The residue that gives this site its character is an arginine on a loop, two positions before a proline. It offers a positive charge and a long side chain to lean on, while the proline beside it offers a small greasy surface. The target is the chemotaxis signal transduction protein from Caldibacillus debilis, possibly just one domain of it, and the binder is a 79-residue minibinder. All the structures and outcomes below were computed, not measured, so real binding could turn out differently.

Target sequence: MATGLEEKELKMVVFAVNGKEYALDIRYVLSIERMMNITRVPGVAPYIKGVINLRGMITPVIDLRTRFSAGEKEWDEDTRIIIVTFGDKMVGLIVDAASDVLSIPGADIEPHPDLTEGETDGFIEGVIKQDNRLFNVLKIDKVLNLTEER
Starting binder sequence: QFEDRQAEQLKILFYGAGDYYKPKFENLSPEDSEEQKKQFWLEQFKEYYEEQGESFGEDDENYQIVKEVAKVLIEFFPQ

Co-folded model of the target and the binder:
Amino acid sequence: MATGLEEKELKMVVFAVNGKEYALDIRYVLSIERMMNITRVPGVAPYIKGVINLRGMITPVIDLRTRFSAGEKEWDEDTRIIIVTFGDKMVGLIVDAASDVLSIPGADIEPHPDLTEGETDGFIEGVIKQDNRLFNVLKIDKVLNLTEER
Amino acid sequence: QFEDRQAEQLKILFYGAGDYYKPKFENLSPEDSEEQKKQFWLEQFKEYYEEQGESFGEDDENYQIVKEVAKVLIEFFPQ
Repeated sequence: MATGLEEKELKMVVFAVNGKEYALDIRYVLSIERMMNITRVPGVAPYIKGVINLRGMITPVIDLRTRFSAGEKEWDEDTRIIIVTFGDKMVGLIVDAASDVLSIPGADIEPHPDLTEGETDGFIEGVIKQDNRLFNVLKIDKVLNLTEER
Repeated sequence: QFEDRQAEQLKILFYGAGDYYKPKFENLSPEDSEEQKKQFWLEQFKEYYEEQGESFGEDDENYQIVKEVAKVLIEFFPQ
């Protein structure tokens, strides 16, 4: 046993929200889309911006800036929708930018430090430090709010 | 093969939406037909879009999309 036990390589989609970088396991990602028409639905949580018609599938979209309580920002030409699946749900995540995939050894994911930033509490499962950049690894089930049924 | 995925993902819209939707459900009767319930929800959406200064008619893209959302509401009950 000459090497560590966590040698499996993970591929992560990297994206930006409010000047911070995030990562999500590519297995959850179906596609990355440019912004498209979002049909608003009344009465929904502020971080749910509505639904899109994704090639015939009506898909809810969540704005991660709002989900993280990081304020509002007008969407621009860099804005992307990351289409994710978790369980039997397909959901769009609106992010400020998305352009990269990283290959990271699983052992390089550090536990989220004793940092407790109120606004991202519970959304981050760990961090990756690479090339003087820090990537916050998302807990996708928490982002999608799958444990609330009110 | 049935398309249950769309209905499941659309339920996400309504987690935490009870303040808006529960009172509106009180305007519906168990004896209302599915068509009457559908028309009720489409009228609620029409009022919403018109209050935002947007058109909402059968020729609008948003109308066709929210018809699918309304189907979930017809079958969804507050927990």

The arginine is the target's Arg40 and the proline is its Pro42. In the starting model, the binder's Tyr48, Tyr49, Gln52 and Glu54 gathered around Arg40, with Glu54 forming a salt bridge, while Tyr20, Tyr21 and Phe45 sat against Pro42. The binder's first helix lay along the target strands that carry Met57, Ile58, Pro60 and Lys89. Its last helix reached Asn37, Thr39 and Asn53. Each design below was built on the best design so far and compared with it.

The first design carried Phe2→Arg, near the start of the binder's first helix. Phe2 had no lasting contact with the target, so an aromatic side chain was sitting there unused. The modelled interface improved, and this replacement was kept. Arg2 now hydrogen-bonded to the backbone of the target's Gly56 and lay against Gly56 and Met57. A likely reason is that a long, polar, charged side chain could reach a stretch of exposed backbone that Phe2 had left alone.

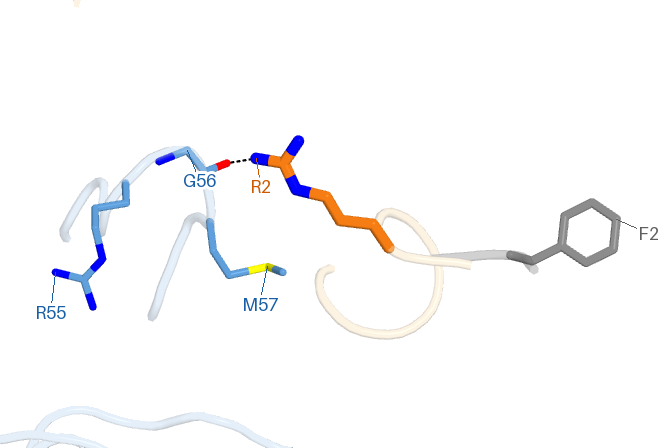
Phe2→Arg with the old side chain in gray, the new one in orange and the target's Arg55, Gly56 and Met57 in blue, the old binder being laid onto the new pose. In every panel, a dashed line is a polar contact in that particular model; the text counts only contacts that most of the models share.

Next came Tyr15→Gly, in the loop after the first helix. Tyr15 rested on the target's Asn145 and Leu146. This design ranked worse and was dropped. Gly15 had only a marginal contact with Glu149, and the contact that Ile65 regained with Asn53 did not make up for it. The probable cause is simple: glycine has no side chain with which to cover Leu146.

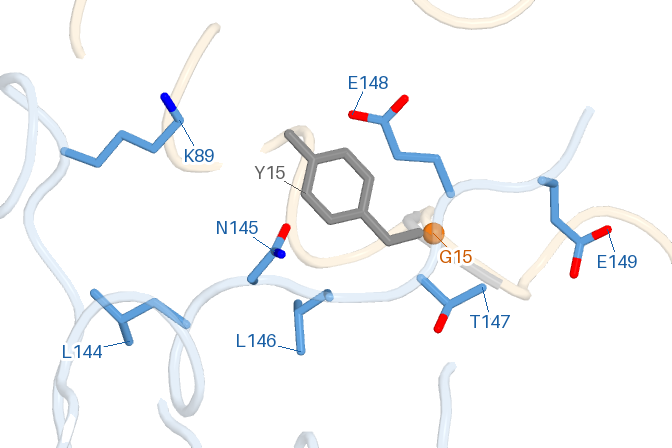
Tyr15→Gly beside the target's Lys89, Leu144, Asn145, Leu146, Thr147, Glu148 and Glu149.

Two replacements then arrived together, Tyr49→Met and Ile65→Leu. Tyr49, on the third helix, hydrogen-bonded to the backbone of Arg40, and Ile65, on the fourth, packed against Thr39 and Ile58. Predicted affinity was about the same, so the best design so far stood. Met49 made only slight contact with Thr39 and Arg40, and the salt bridge from Glu54 to Arg40 disappeared. Leu65, meanwhile, covered Val51, Ile52, Asn53 and Ile58. Perhaps the added greasy contact offset the lost polar ones, but with both changes present that can't be pinned down.

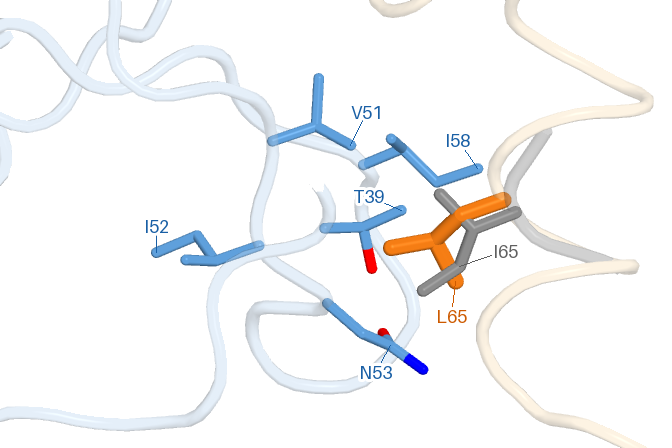
Ile65→Leu with the target's Thr39, Val51, Ile52, Asn53 and Ile58.

Another pair followed, Gln9→Ala and Asn62→Asp. Gln9, in the middle of the first helix, hydrogen-bonded to the backbone of the target's Ile58 and Met90 and lay on Pro60, Lys89 and Met90. Asn62 hydrogen-bonded to Asn37 and Thr39. Computed binding went up, and both replacements were carried forward. The contacts don't explain why. Ala9 kept only Pro60 and Lys89, Asp62 held the same partners as Asn62, and Arg2 let go of Gly56. Nor can the gain be assigned to either change, since they were not tried apart.

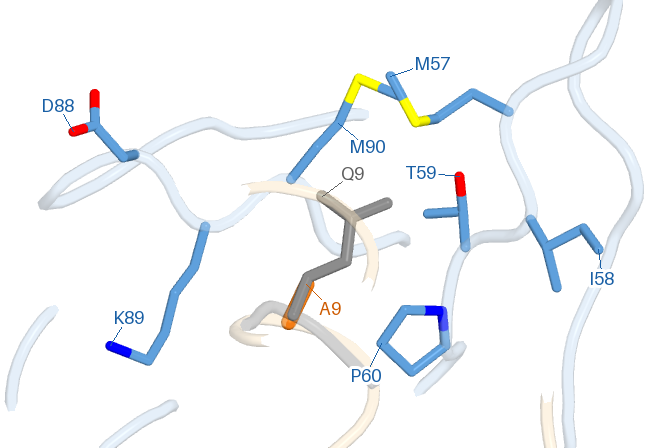
Gln9→Ala with the target's Met57, Ile58, Thr59, Pro60, Asp88, Lys89 and Met90.

Phe14→Ala changed a residue near the end of the first helix that only grazed the target's Val41. The design ranked far worse and was rejected. Ala14 had no lasting contact, and Gln52 also lost its packing on Arg40. So large a drop is hard to trace to such a slight contact. Phe14 may matter more inside the binder, where a big greasy ring can fill space that alanine leaves empty, but that is a guess.

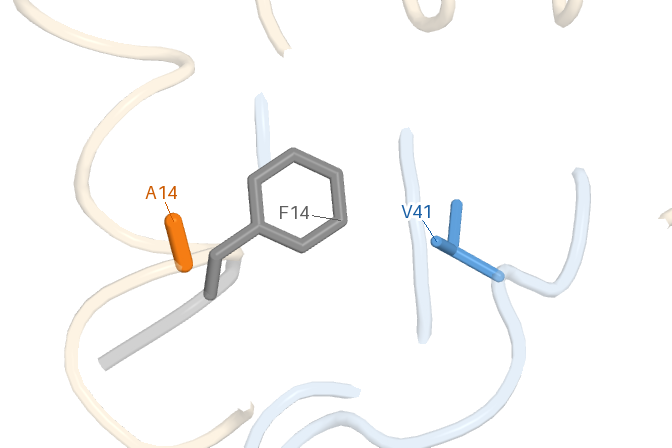
Phe14→Ala near the target's Val41.

Arg5→Thr removed a positive charge that lay against the target's Asp88, its natural opposite. Even so, the modelled interface was essentially unchanged, and the replacement was not kept. Thr5 still packed on Asp88. The charge pairing apparently contributed little here, and a small polar side chain served about as well.

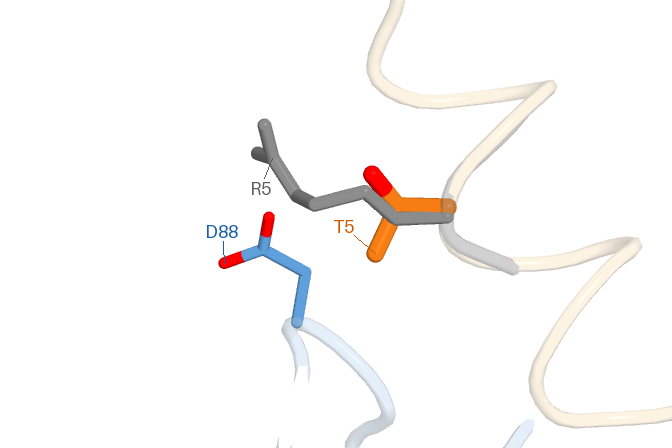
Arg5→Thr beside the target's Asp88.

Then Tyr48→Trp was paired with Ile65→Asn. Tyr48 hydrogen-bonded to Arg40 and packed on both Arg40 and Pro42, while Ile65 lay on Thr39, Asn53 and Ile58. Predicted affinity barely moved, and the best design so far was retained. Trp48 still covered Arg40 and Pro42 but without the hydrogen bond, and Asn65 gained one to Thr39 while losing Asn53. A broad aromatic surface at 48 may be enough for this arginine and proline, though the pairing leaves that open.

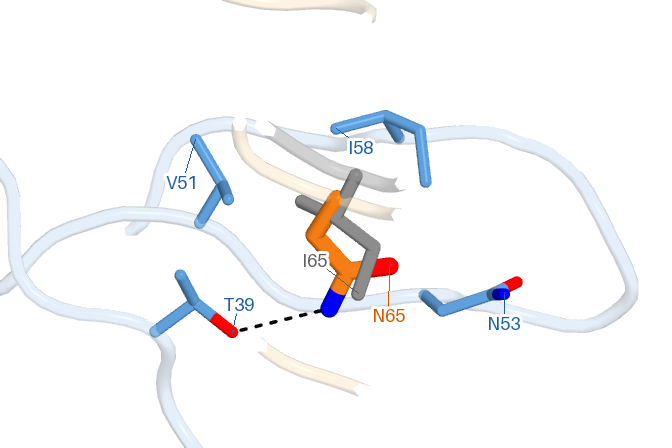
Ile65→Asn with the target's Thr39, Val51, Asn53 and Ile58.

Leu10→Phe put a ring in the first helix where a leucine had packed on the target's Ile58. Computed binding went down sharply, and leucine stayed. Phe10 still touched Ile58, but its neighbors suffered: Gln6 lost Met57, Ala9 lost Lys89 and Gln52 lost Arg40. New contacts from Ile12, Leu13 and Tyr48 didn't rescue it. The extra bulk probably disturbed how the helix sat on the target.

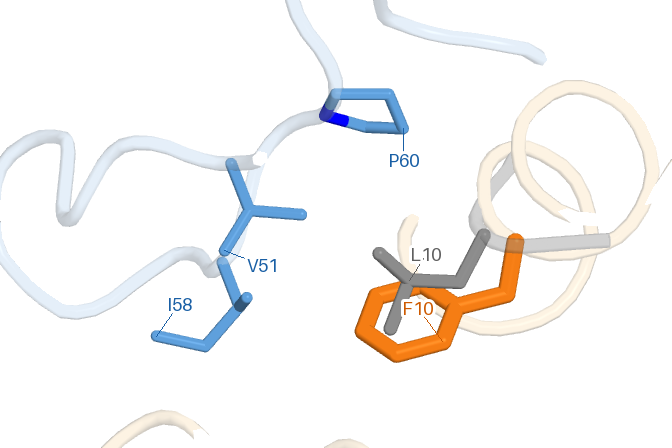
Leu10→Phe with the target's Val51, Ile58 and Pro60.

A larger pair of changes, Leu13→Phe and Ala17→Arg, came next. Leu13 covered the target's Val51 and Pro60, and Ala17, in the following loop, only brushed Gly43 and Val44. This design ranked far worse and was set aside. Yet on paper it touched more: Phe13 spread over Val41, Val44, Ile48, Gly50, Val51 and Pro60, and Arg17 hydrogen-bonded to the backbone of Gly43. Against that, Tyr21 no longer packed on Pro42 and Tyr48 lost its hydrogen bond to Arg40. One possibility is that the added size pushed those tyrosines out of place. Which replacement did the harm is unknown.

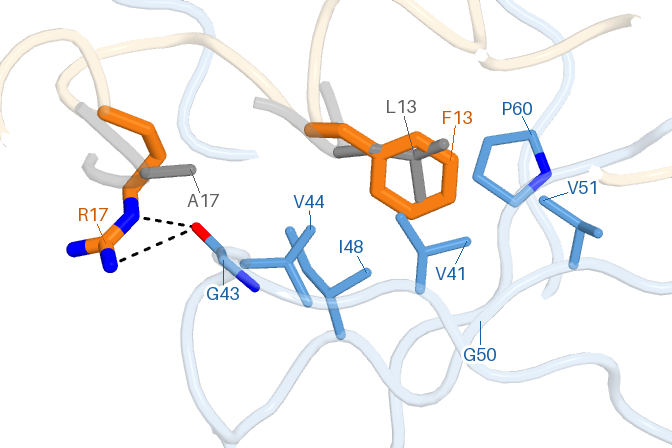
Leu13→Phe and Ala17→Arg with the target's Val41, Gly43, Val44, Ile48, Gly50, Val51 and Pro60.

Ile65→Asn was then tried by itself, swapping a greasy side chain for a polar one over Thr39, Asn53 and Ile58. The modelled interface came out level with the best design so far, which remained in place. Asn65 again hydrogen-bonded to Thr39 and packed on Thr39 and Ile58. This edge of the site has both polar and greasy partners, which may be why either kind of side chain was tolerated.

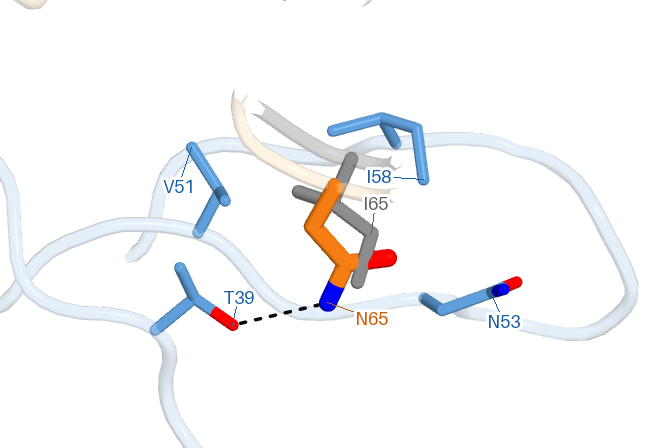
Ile65→Asn, as a lone replacement, with the target's Thr39, Val51, Asn53 and Ile58.

Tyr15→Leu and Tyr21→Gly were made together. Tyr15 lay on Leu146, and Tyr21, on the second helix, hydrogen-bonded to the backbone of Pro42 while packing on Pro42 and Gly43. Predicted affinity was far lower, and neither change was adopted. Leu15 shifted to Asn145, Gly21 touched nothing lasting, and Tyr20 slid from Pro42 to Ala45 and Pro46. Glycine could supply neither the ring nor the hydrogen bond of Tyr21, a plausible source of the damage, but Leu15 may have shared in it.

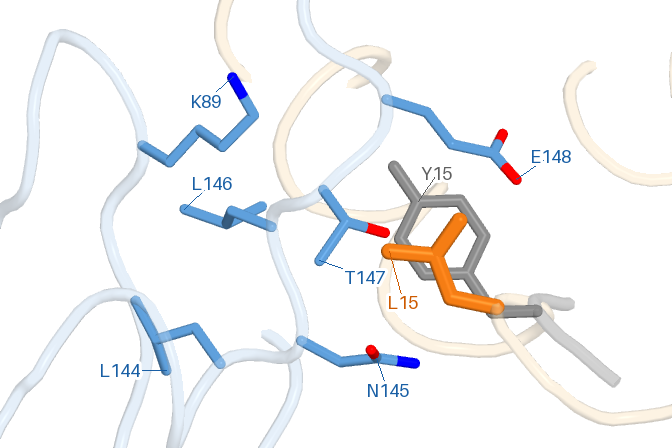
Tyr15→Leu with the target's Lys89, Leu144, Asn145, Leu146, Thr147 and Glu148.

Asp4→Ala removed a negative charge from the first helix at a position with no lasting target contact. Computed binding stayed about where it was, and the replacement was not taken up. Ala4 was equally remote, and the only loss was Arg5's packing on Asp88. A residue that doesn't reach the target has little to lose directly.

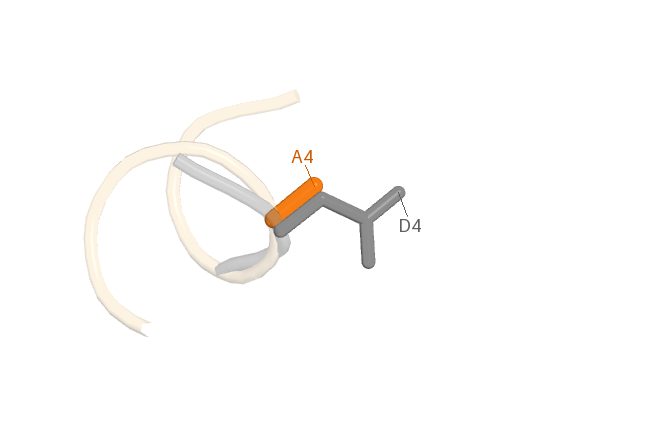
Asp4→Ala, with no target residue close enough to be drawn.

Tyr20→Val shortened a second-helix side chain that covered Pro42 and Gly43. The design ranked worse, so tyrosine was retained. Val20 held on to Gly43 only, Tyr21 lost its packing on Pro42, and Gln52 lost Arg40. Valine is smaller and has no ring, which probably left the proline poorly covered.

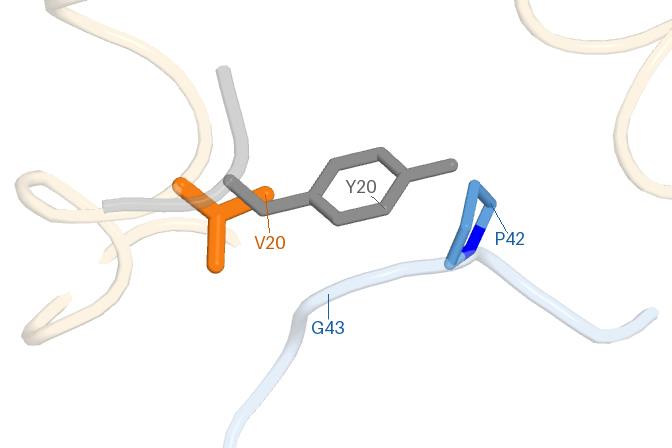
Tyr20→Val with the target's Pro42 and Gly43.

Gln6→Phe affected a first-helix residue that packed on Met57 and Ile58 and hydrogen-bonded to the backbone of Ile58. The modelled interface deteriorated badly, and glutamine remained. Phe6 packed on Met57 alone, and Arg2 lost its own contact there. The likely trouble is that phenylalanine's side chain cannot hydrogen-bond to that backbone as glutamine's did.

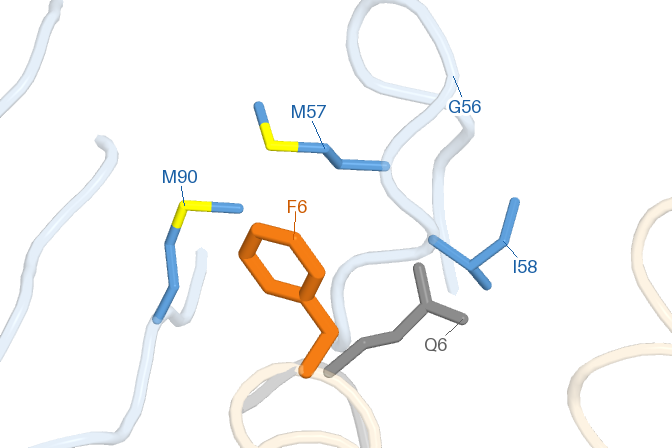
Gln6→Phe with the target's Gly56, Met57, Ile58 and Met90.

Phe45→Leu was combined with Glu68→Tyr. Phe45, on the third helix, packed on Pro42, and Glu68, on the fourth, packed on Ile58. Predicted affinity fell a long way, and both were discarded. Oddly, Leu45 and Tyr68 kept those same partners. The losses lay elsewhere, in Tyr48's hydrogen bond to Arg40, Asp62's packing on Thr39 and Val69's packing on Val51. The contacts don't show which replacement was to blame.

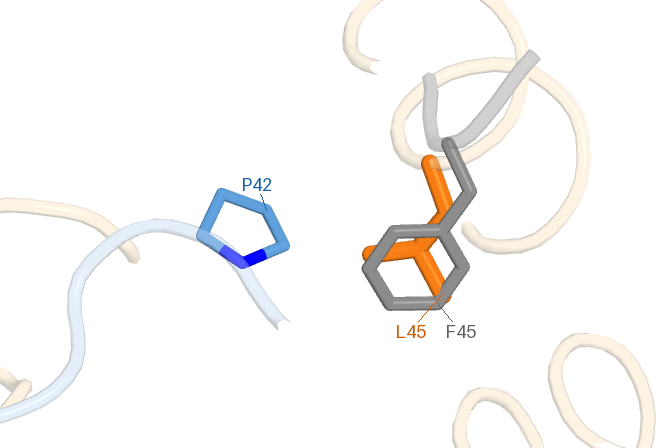
Phe45→Leu beside the target's Pro42.

Phe76→Tyr added a hydroxyl near the end of the fourth helix, where the phenylalanine packed on the target's Arg150. The design ranked about level, and phenylalanine was kept. Tyr76 only grazed Glu149, and Tyr48 lost its hydrogen bond to Arg40 while Tyr49 gained packing there. The ring's contact with Arg150 seems to have counted for little.

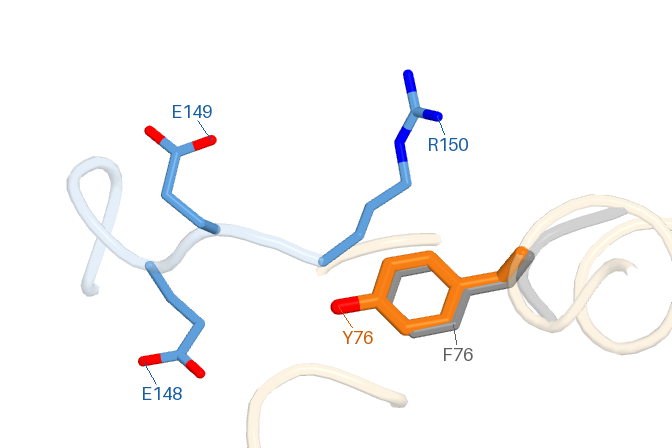
Phe76→Tyr with the target's Glu148, Glu149 and Arg150.

The overall best was therefore the design carrying Phe2→Arg, Gln9→Ala and Asn62→Asp, and it ranked far better than the starting binder. In its final model, Arg2 hydrogen-bonded to the backbone of the target's Arg55 and packed on Met57.

Final binder sequence: QREDRQAEALKILFYGAGDYYKPKFENLSPEDSEEQKKQFWLEQFKEYYEEQGESFGEDDEDYQIVKEVAKVLIEFFPQ

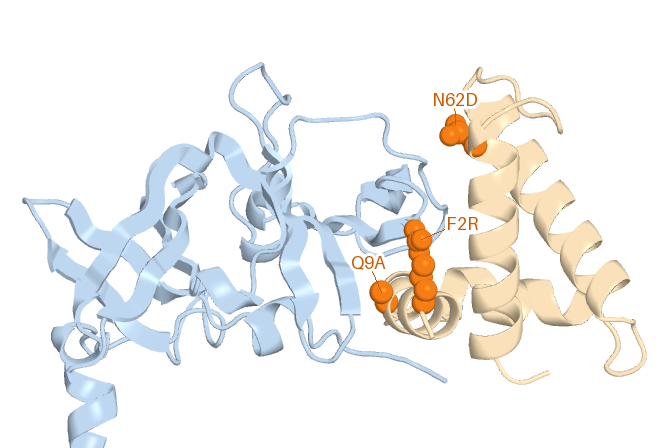
The whole final complex, with the target in pale blue, the binder in pale orange and the side chains that differ from the start as orange spheres.

So what does this target want from a binder? The predictions favor tyrosines at 20 and 21 over Pro42 and Gly43, although the case for Tyr21 rests on a paired change. Around Arg40 they favor aromatic side chains with an acid nearby, as in the final model's Tyr48, Tyr49 and Glu54, but the tests at 48 and 49 showed no clear preference. Along Met57 and Ile58, they favor a glutamine at 6 that can hydrogen-bond to backbone, a leucine rather than a phenylalanine at 10, and a long, polar arginine at 2. A tyrosine at 15 was preferred to glycine for covering Leu146, and Phe14 was worth keeping despite its faint contact. Ala9 and Asp62 were good as a pair, with their separate shares unknown. Positions 4, 5, 65 and 76 looked forgiving.

What to avoid, on these predictions, is extra bulk at 10, and perhaps at 13 and 17, as well as trimming the side chains that cover Pro42 and Leu146. New contacts alone were a poor guide: some designs gained several and still ranked far worse.